Let's begin with the surface that the binder covered. On our target, a DUF6916 domain-containing protein from Rhodospirillales, it centred on a loop of leucines followed by a histidine and a glutamine. Hydrophobic strand residues lay nearby, along with a second loop bearing a tryptophan and a lysine.

Here is the target: MTHPPSHALTLADLAAGHFEPLVNQVFRVRWPKTSEDLVLESVKIGPQDGYPGSARQPFSLIFNGTTPGLLLHQHIHPLDHDDLGRQEVFLVPIGQNADGTFRYQASFN

And here is the starting binder, an antibody Fv: VH: QITLKESGPTLVKPTQTLTLTCTFSGFSEPPERVSISWIRQPPGKALEWLALIFGKDRKHNNPSLKSRLTVTKDTSKNQVVLTMTNMDPVDTATYYCARIGYLFYFDYWGQGTLVTVSS VL: DIQMTQSPSSLSTSVGDRVTITCRASQGNKNGLAWYQQKPGKAPKLLIYEDDILQSGVASRFSGSGSGTDFTFTISSLQPEDVATYFCQQSLGFQTTFGQGTKLEIK

Structure prediction before any mutation:
């Protein structure tokens, strides 16, 4: 199942259900010289302090990088996926895996 | 306009604690998303990375100075504070704060503040 | 730990000359290498990041090249305003290392 590459969905339109079927799939970060493949590990429902009247249910994504020693710093990163197109996602590095790859969180409120 | 500015004492005595403040403004991100590093340069010498802070309280210090350094962020004031204990004349340097890019390069720097450690 | 060896430590050359400065890292780095210019009494200015990407507003006479452990910074035609010290920089994980610097002067 694919979406047009022109971002048929915006970041504000995304919900946990858009990502849940994509667990274990690769999301691609592309900067001019640097590429990293992130594997979606899990989708976590956020605290219920979210408010239905003004925002979607909060959730977060956990990603694992695939290149040992490559650390993306906390930033808005361009993430590409065939089904979601390109999304500008704020990623925070949250730890290093035993194989030297890094683990990241993206929060959606 | 994006700015960073270091402030604090310009003269401290040996054994005293140094406290420096980096005030940042003009970034489009909220303060909790702004990543700041402290870097120093002794006169005529190379730059030395000291510490970084990002997120609400994620911190990393240069291991050679780890026990002497504390870095905190006050998002309500757009400030990052460096505390360095037990100052010695070898710590005389210009102290900079800088913003960290997506791969740990420093794209915005403060003007720096010279701190002299002498009796 | 990345150890950075930058050479030469100083260089004196003429306006219009091509300048080449090298930086060698003790181990490979995936985050890329940055180059900075620092004029006397001023903060460093980012010129190049990710090995060879020119920062916005930086003159095109500046360039970078290299990969892995060996990197080169070039000024294609030295100008009087380029008198400065130049530093390379890399990070391993969250830790950052700077080269010792190259002081560039005009004859």
């Amino acid at each position: 199942m694919t979406h047009p590459p022109s971002h048929a969905l915006t970041l504000a339109d995304l919900a946990a259900g858009h990502f849940e079927p994509l667990v274990n799939q690769v999301f691609r970060v592309r900067w001019p010289k640097t590429s990293e493949d992130l594997v979606l590990e899990s989708v976590k429902i956020g605290p219920q302090d979210g408010y239905p009247g003004s925002a979607r249910q909060p959730f977060s994504l956990i990603f694992n990088g695939t290149t040992p020693g490559l650390l993306l710093h906390q930033h808005i990163h361009p993430l590409d996926h065939d089904d979601l197109g390109r999304q500008e996602v704020f990623l925070v590095p949250i730890g290093q895996n035993a194989d030297g790859t890094f683990r990241y969180q993206a929060s959606f409120n | 306009q994006i700015t960073l500015k270091e402030s604090g004492p310009t003269l401290v005595k040996p054994t005293q604690t140094l406290t420096l403040t980096c005030t940042f403004s003009g970034f489009s991100e909220p303060p909790e998303r702004v990543s700041i590093s402290w870097i120093r340069q002794p006169p005529g010498k190379a730059l030395e990375w000291l510490a970084l802070i990002f997120g609400k309280d994620r911190k990393h210090n240069n291991p050679s100075l780890k026990s002497r350094l504390t870095v905190t962020k006050d998002t309500s004031k757009n400030q990052v504070v460096l505390t360095m204990t037990n100052m010695d004349p070898v710590d005389t340097a210009t102290y900079y704060c800088a913003r960290i890019g997506y791969l740990f390069y420093f794209d915005y720097w403060g003007q720096g503040t010279l701190v002299t450690v002498s009796s | 730990d990345i150890q950075m060896t930058q050479s030469p430590s100083s260089l004196s050359t003429s306006v219009g000359d091509r300048v080449t400065i090298t930086c060698r890292a003790s181990q490979g780095n995936k985050n890329g290498l940055a180059w900075y210019q620092q004029k006397p009494g001023k903060a460093p200015k980012l010129l190049i990041y990710e090995d060879d990407i020119l920062q916005s507003g930086v003159a095109s006479r500046f360039s970078g090249s290299g990969s892995g452990t060996d990197f080169t910074f070039t000024i294609s035609s030295l100008q009087p305003e380029d008198v400065a010290t130049y530093f390379c920089q890399q990070s391993l994980g969250f830790q950052t290392t700077f080269g010792q610097g190259t002081k560039l002067e005009i004859k």

Every structure and binding effect you'll hear about was computed rather than measured, so take each as a plausible guess. I'll mark binder residues VH or VL, and unmarked residues belong to the target. Numbering runs sequentially along each chain, without an antibody scheme. Each candidate was made from, and compared with, the best design so far, which I'll call the template.

## Candidate 1

According to the prediction, VH F54Y appeared to boost binding. In CDR-H2, the phenylalanine had rested against H73, Q74, V92 and P93. Tyrosine kept those contacts and added a hydrogen bond to the P93 backbone, so its hydroxyl probably supplied the benefit. The change was carried forward.

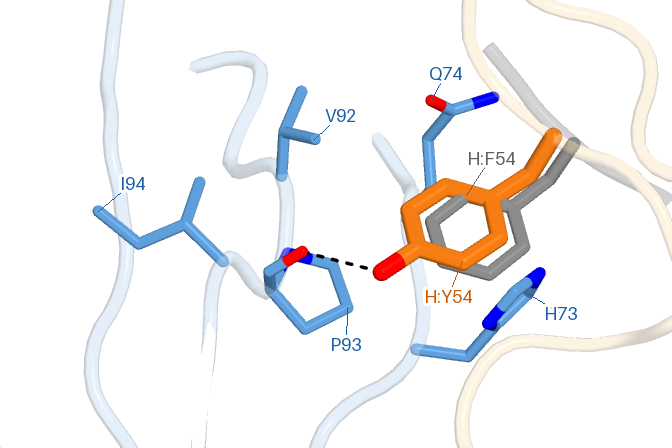
VH F54Y beside H73, Q74, V92 and P93, with the old side chain gray, the new one orange and target residues blue. Each close-up shows one of several predicted models, with close polar atoms joined by dashes; the text follows the consensus of the predictions, so the two can differ.

## Candidate 2

The binder was modified through VH R33N/VL K30Y, and its predicted affinity fell. In CDR-H1, asparagine preserved the backbone hydrogen bond to Q74 and the contact with F90. In CDR-L1, lysine had lain along T67, G69 and L70, whereas tyrosine only grazed P68 and L70. That made the VL change the likelier culprit, though this pair couldn't settle it.

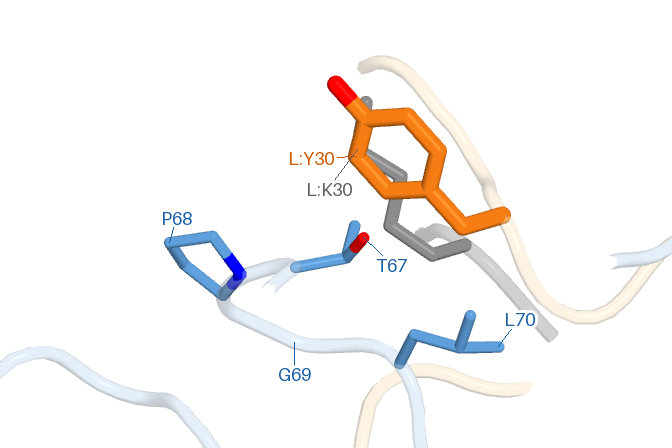
VL K30Y with target T67, P68, G69 and L70.

## Candidate 3

The modelled interaction of VH V34T/R58H kept the template's strength. Threonine, like valine, hardly reached Q74. Histidine in CDR-H2 retained arginine's contact with V92 but lost I94, and some packing on L72 and K33 disappeared elsewhere. With no net advantage, the template stayed.

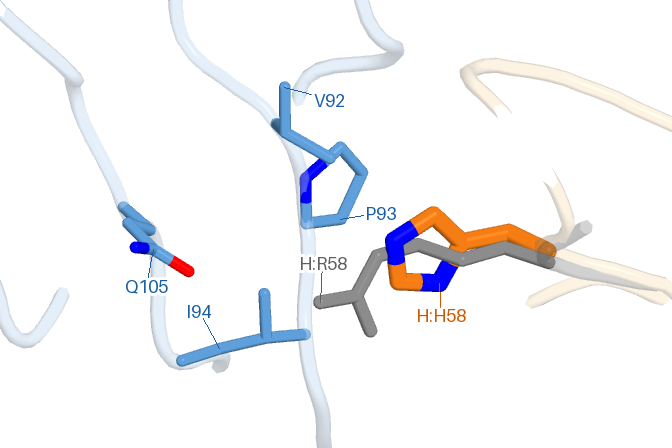
VH R58H near target V92, P93 and I94.

## Candidate 4

With VH I100T installed, the binder was predicted to be equivalent. Both side chains sat against H73 from CDR-H3, perhaps because they share a branched shape. New contacts with H73 and H77 came alongside losses at Q74, L72 and K33, and the change wasn't kept.

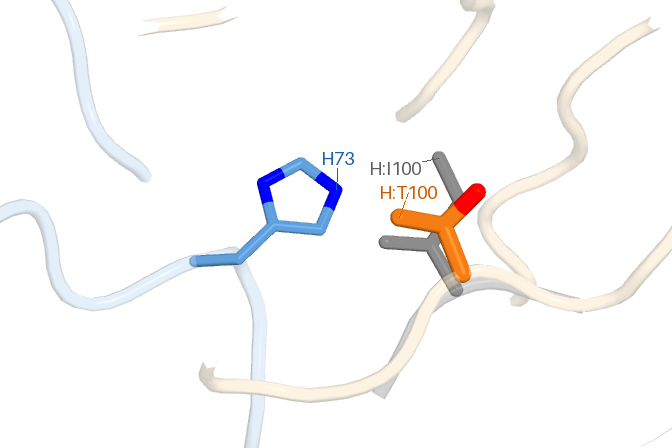
VH I100T beside target H73.

## Candidate 5

Next came VL N29S. The predicted verdict was a gain. Neither residue made steady contact with the target from this CDR-L1 position, and elsewhere VH L103 lost its packing against L72. The contacts didn't explain the result, but serine joined the template.

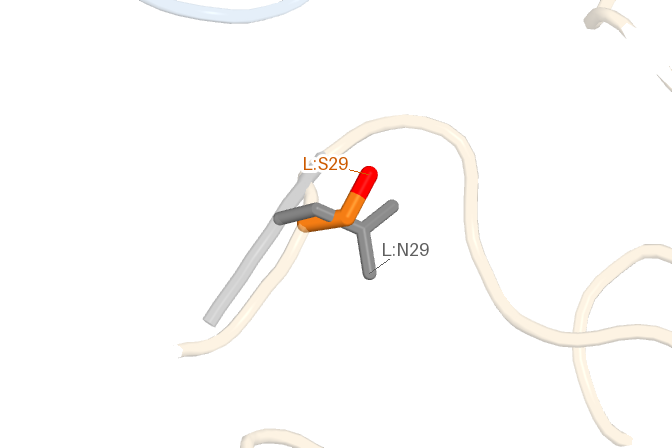
VL N29S, with no target residue close enough to be drawn.

## Candidate 6

In the model, VH R33F/R58N appeared to compromise binding. Phenylalanine maintained the backbone bond to Q74 and the F90 contact, and added packing against Q74. Asparagine merely brushed V92, where arginine had covered V92 and I94. Either change could have been responsible, and both were dropped.

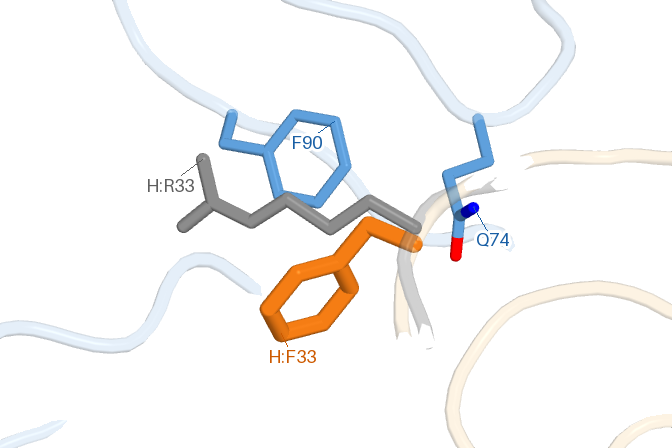
VH R33F with target Q74 and F90.

## Candidate 7

Here the change was VL N31F, and computed affinity fell. This CDR-L1 asparagine had hydrogen-bonded to the L71 backbone, which a phenylalanine side chain cannot do. The ring settled against G69 and L70 instead. CDR-L3 gained contacts with G69, while VL K30 lost T67 and G69, and VH F104 lost L71. Apparently the new contacts didn't repay the missing bond and the disturbed neighbours.

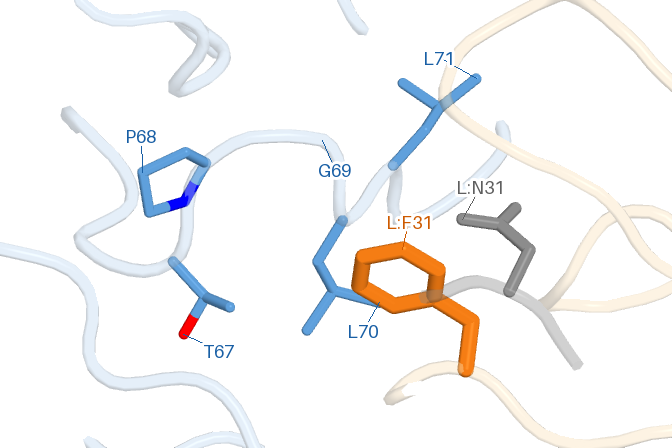
VL N31F along the target loop from T67 to L71.

## Candidate 8

The VH E32D/VL I53V variant matched the template's predicted strength. Either acid in CDR-H1 only skimmed Q74. In CDR-L2, valine leaned on P32 where isoleucine had leaned on K33, and VL E50 lost its backbone hydrogen bond with K33. These conservative changes seemed tolerated, but weren't retained.

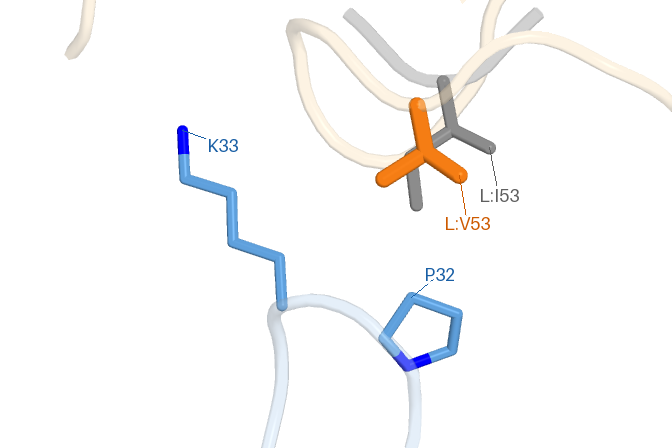
VL I53V beside target P32 and K33.

## Candidate 9

With VH R58P in place, the binder was predicted to be superior. Arginine had lain against V92 and I94, yet proline made no steady contact. Elsewhere, hydrogen bonds formed from VH Y54 to H73 and from VL N31 to the G69 backbone, while VH R33 lost its bond to Q74 and VH S35 let go of H73. Perhaps removing a long, charged side chain from a hydrophobic patch let the interface resettle. Proline went into the template.

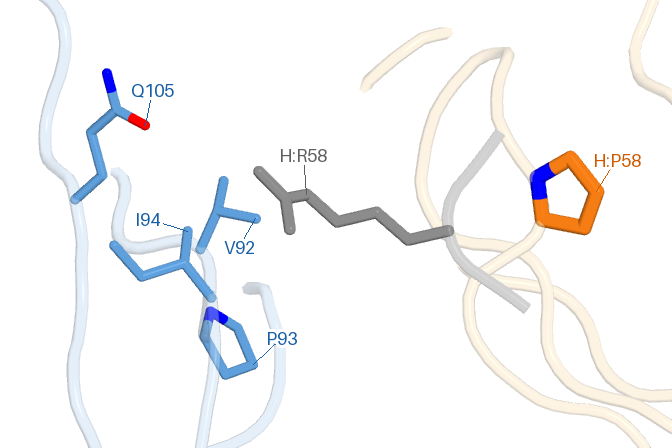
VH R58P near target V92, P93 and I94.

## Candidate 10

Then came VH G101Q/F104G, both in CDR-H3. The computed verdict was a gain. Glutamine made a hydrogen bond to H75, which glycine had scarcely reached. Removing the phenylalanine gave up packing on H73. Meanwhile VH L103 gained contact with T34, and VL N31 lost its bond to G69. The H75 bond was a tempting explanation, but neither change was tried alone. Both were carried forward.

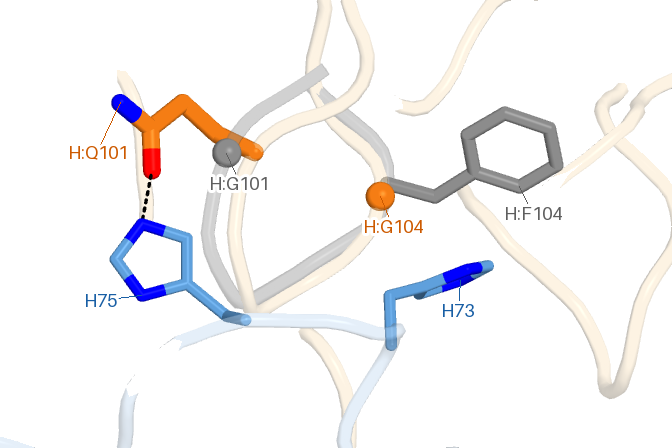
VH G101Q/F104G with target H73 and H75.

## Candidate 11

By the prediction, VH R33N appeared to be neutral. Asparagine met F90 as arginine had, and VH E32 gained a backbone hydrogen bond to Q74. Think back to candidate 2: this result pointed further toward VL K30Y as the problem there, although the template had since changed. Arginine stayed.

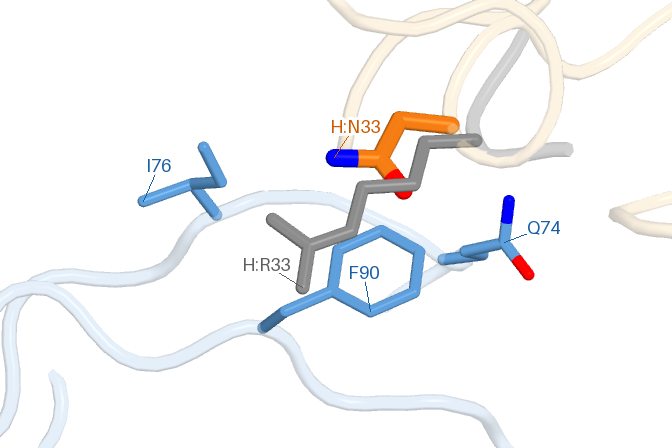
VH R33N near target Q74, I76 and F90.

## Candidate 12

The binder was altered through VL E50D/F94V, and its expected affinity held steady. Aspartate reproduced glutamate's contacts with K33 and T34. In CDR-L3, valine gave up the ring's packing against L71, P93 and F102, while VL K30 picked up T67. The ring thus seemed dispensable in this pairing, but neither change was adopted.

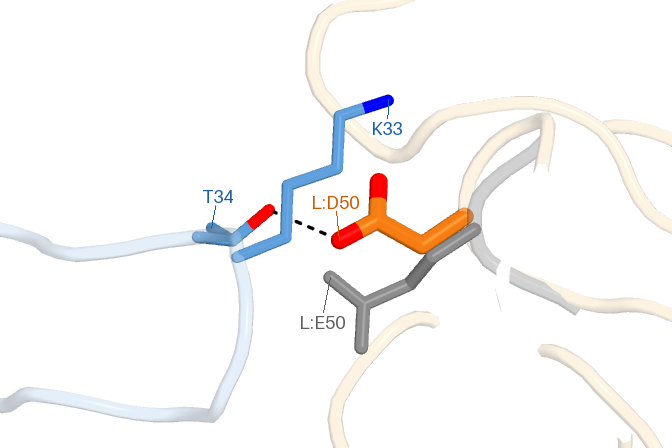
VL E50D beside target K33 and T34.

## Candidate 13

The modelled interaction of VL N31I/D52W lost strength against the template. Isoleucine traded the hydrogen bond to the L71 backbone for packing on L70. Tryptophan in CDR-L2 replaced a salt bridge to K33 with a glancing touch. Elsewhere, some packing was gained, but hydrogen bonds to Q74 and K33 vanished. Losing polar partners probably hurt, though I can't divide the blame between the changes.

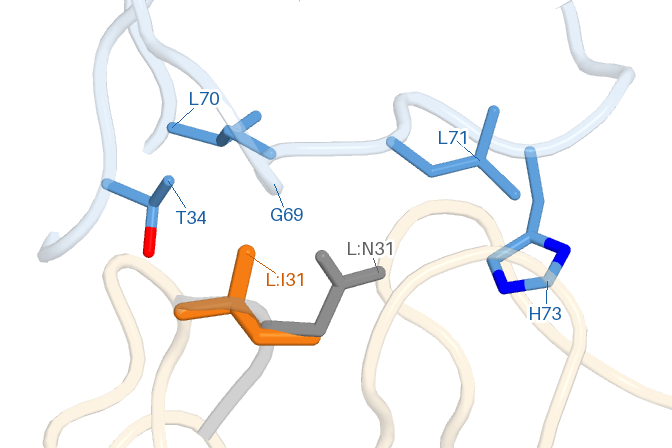
VL N31I with target G69, L70 and L71.

## Candidate 14

With VH P58Q installed, the prediction was for an equivalent binder. Glutamine rested on V92, as proline by now did too. That suggested proline's rigid ring wasn't essential here, though it remained in the template.

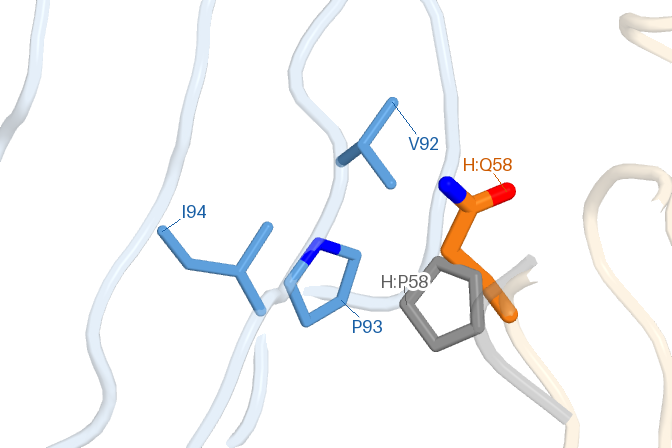
VH P58Q near target V92, P93 and I94.

## Candidate 15

For VL G93V, the predicted verdict was neutral. Glycine in CDR-L3 had made only faint contact with L71, H73 and F102, whereas valine packed against Q96 and F102. The extra contact brought no evident benefit, and glycine stayed.

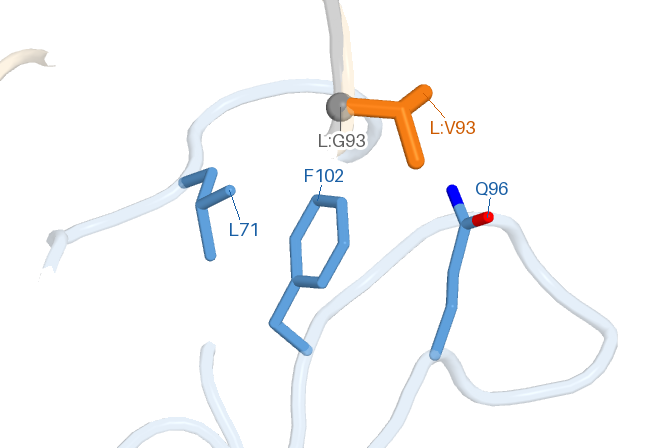
VL G93V with target L71, Q96 and F102.

## Candidate 16

In the model, VH P58E appeared to leave binding unchanged. Glutamate lost proline's contact with V92 and only brushed P93 and I94, while VL K30 gained T67. Close packing from this position therefore seemed unnecessary, and the template stood.

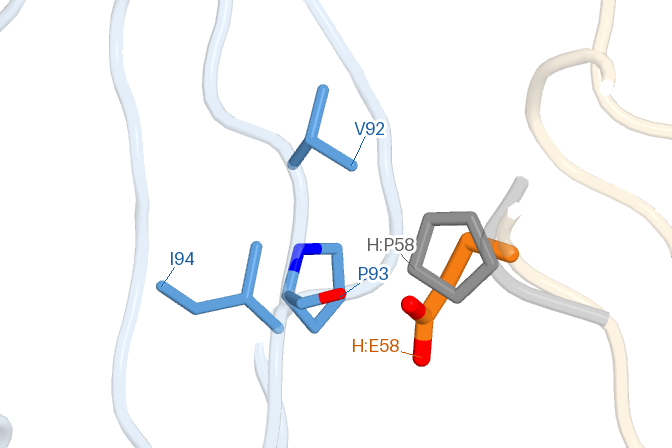
VH P58E near target V92, P93 and I94.

## What this target wants

The best design overall was candidate 10, carrying VH F54Y/R58P/G101Q/F104G and VL N29S. It was predicted to bind far better than the start, with a confidently modelled interface.

Here is its sequence: VH: QITLKESGPTLVKPTQTLTLTCTFSGFSEPPERVSISWIRQPPGKALEWLALIYGKDPKHNNPSLKSRLTVTKDTSKNQVVLTMTNMDPVDTATYYCARIQYLGYFDYWGQGTLVTVSS VL: DIQMTQSPSSLSTSVGDRVTITCRASQGSKNGLAWYQQKPGKAPKLLIYEDDILQSGVASRFSGSGSGTDFTFTISSLQPEDVATYFCQQSLGFQTTFGQGTKLEIK

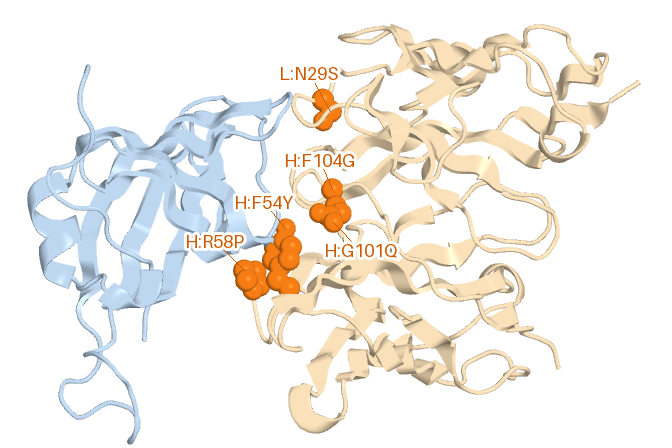
The whole final complex, with the target pale blue, the binder pale orange and side chains that differ from the start as orange spheres.

So what should you take away? The predictions favored hydrogen-bonding partners along the target's L71 to H75 stretch. VL N31 bonded to the L71 backbone, VH S35 to Q74 and VH Q101 to H75. H73 was held by VL S91, the backbone of VH Y102, and VH Y54, where tyrosine outperformed phenylalanine.

Around that centre, the acidic VL E50, D51 and D52 gathered at K33. Packing came from VH Y102 on W31 and H75, VH L103 on T34, and VL K30 along G69 and L70. There was latitude at VH 58, where proline beat arginine and glutamine or glutamate did as well as proline.

As for what to avoid, the predictions argued against a hydrophobic replacement for VL N31. Less certainly, because they came in pairs, they disfavored aromatics at VL 30, VL 52 and VH 33. Above all, they favored keeping the polar partners of the central loop over simply adding hydrophobic contact.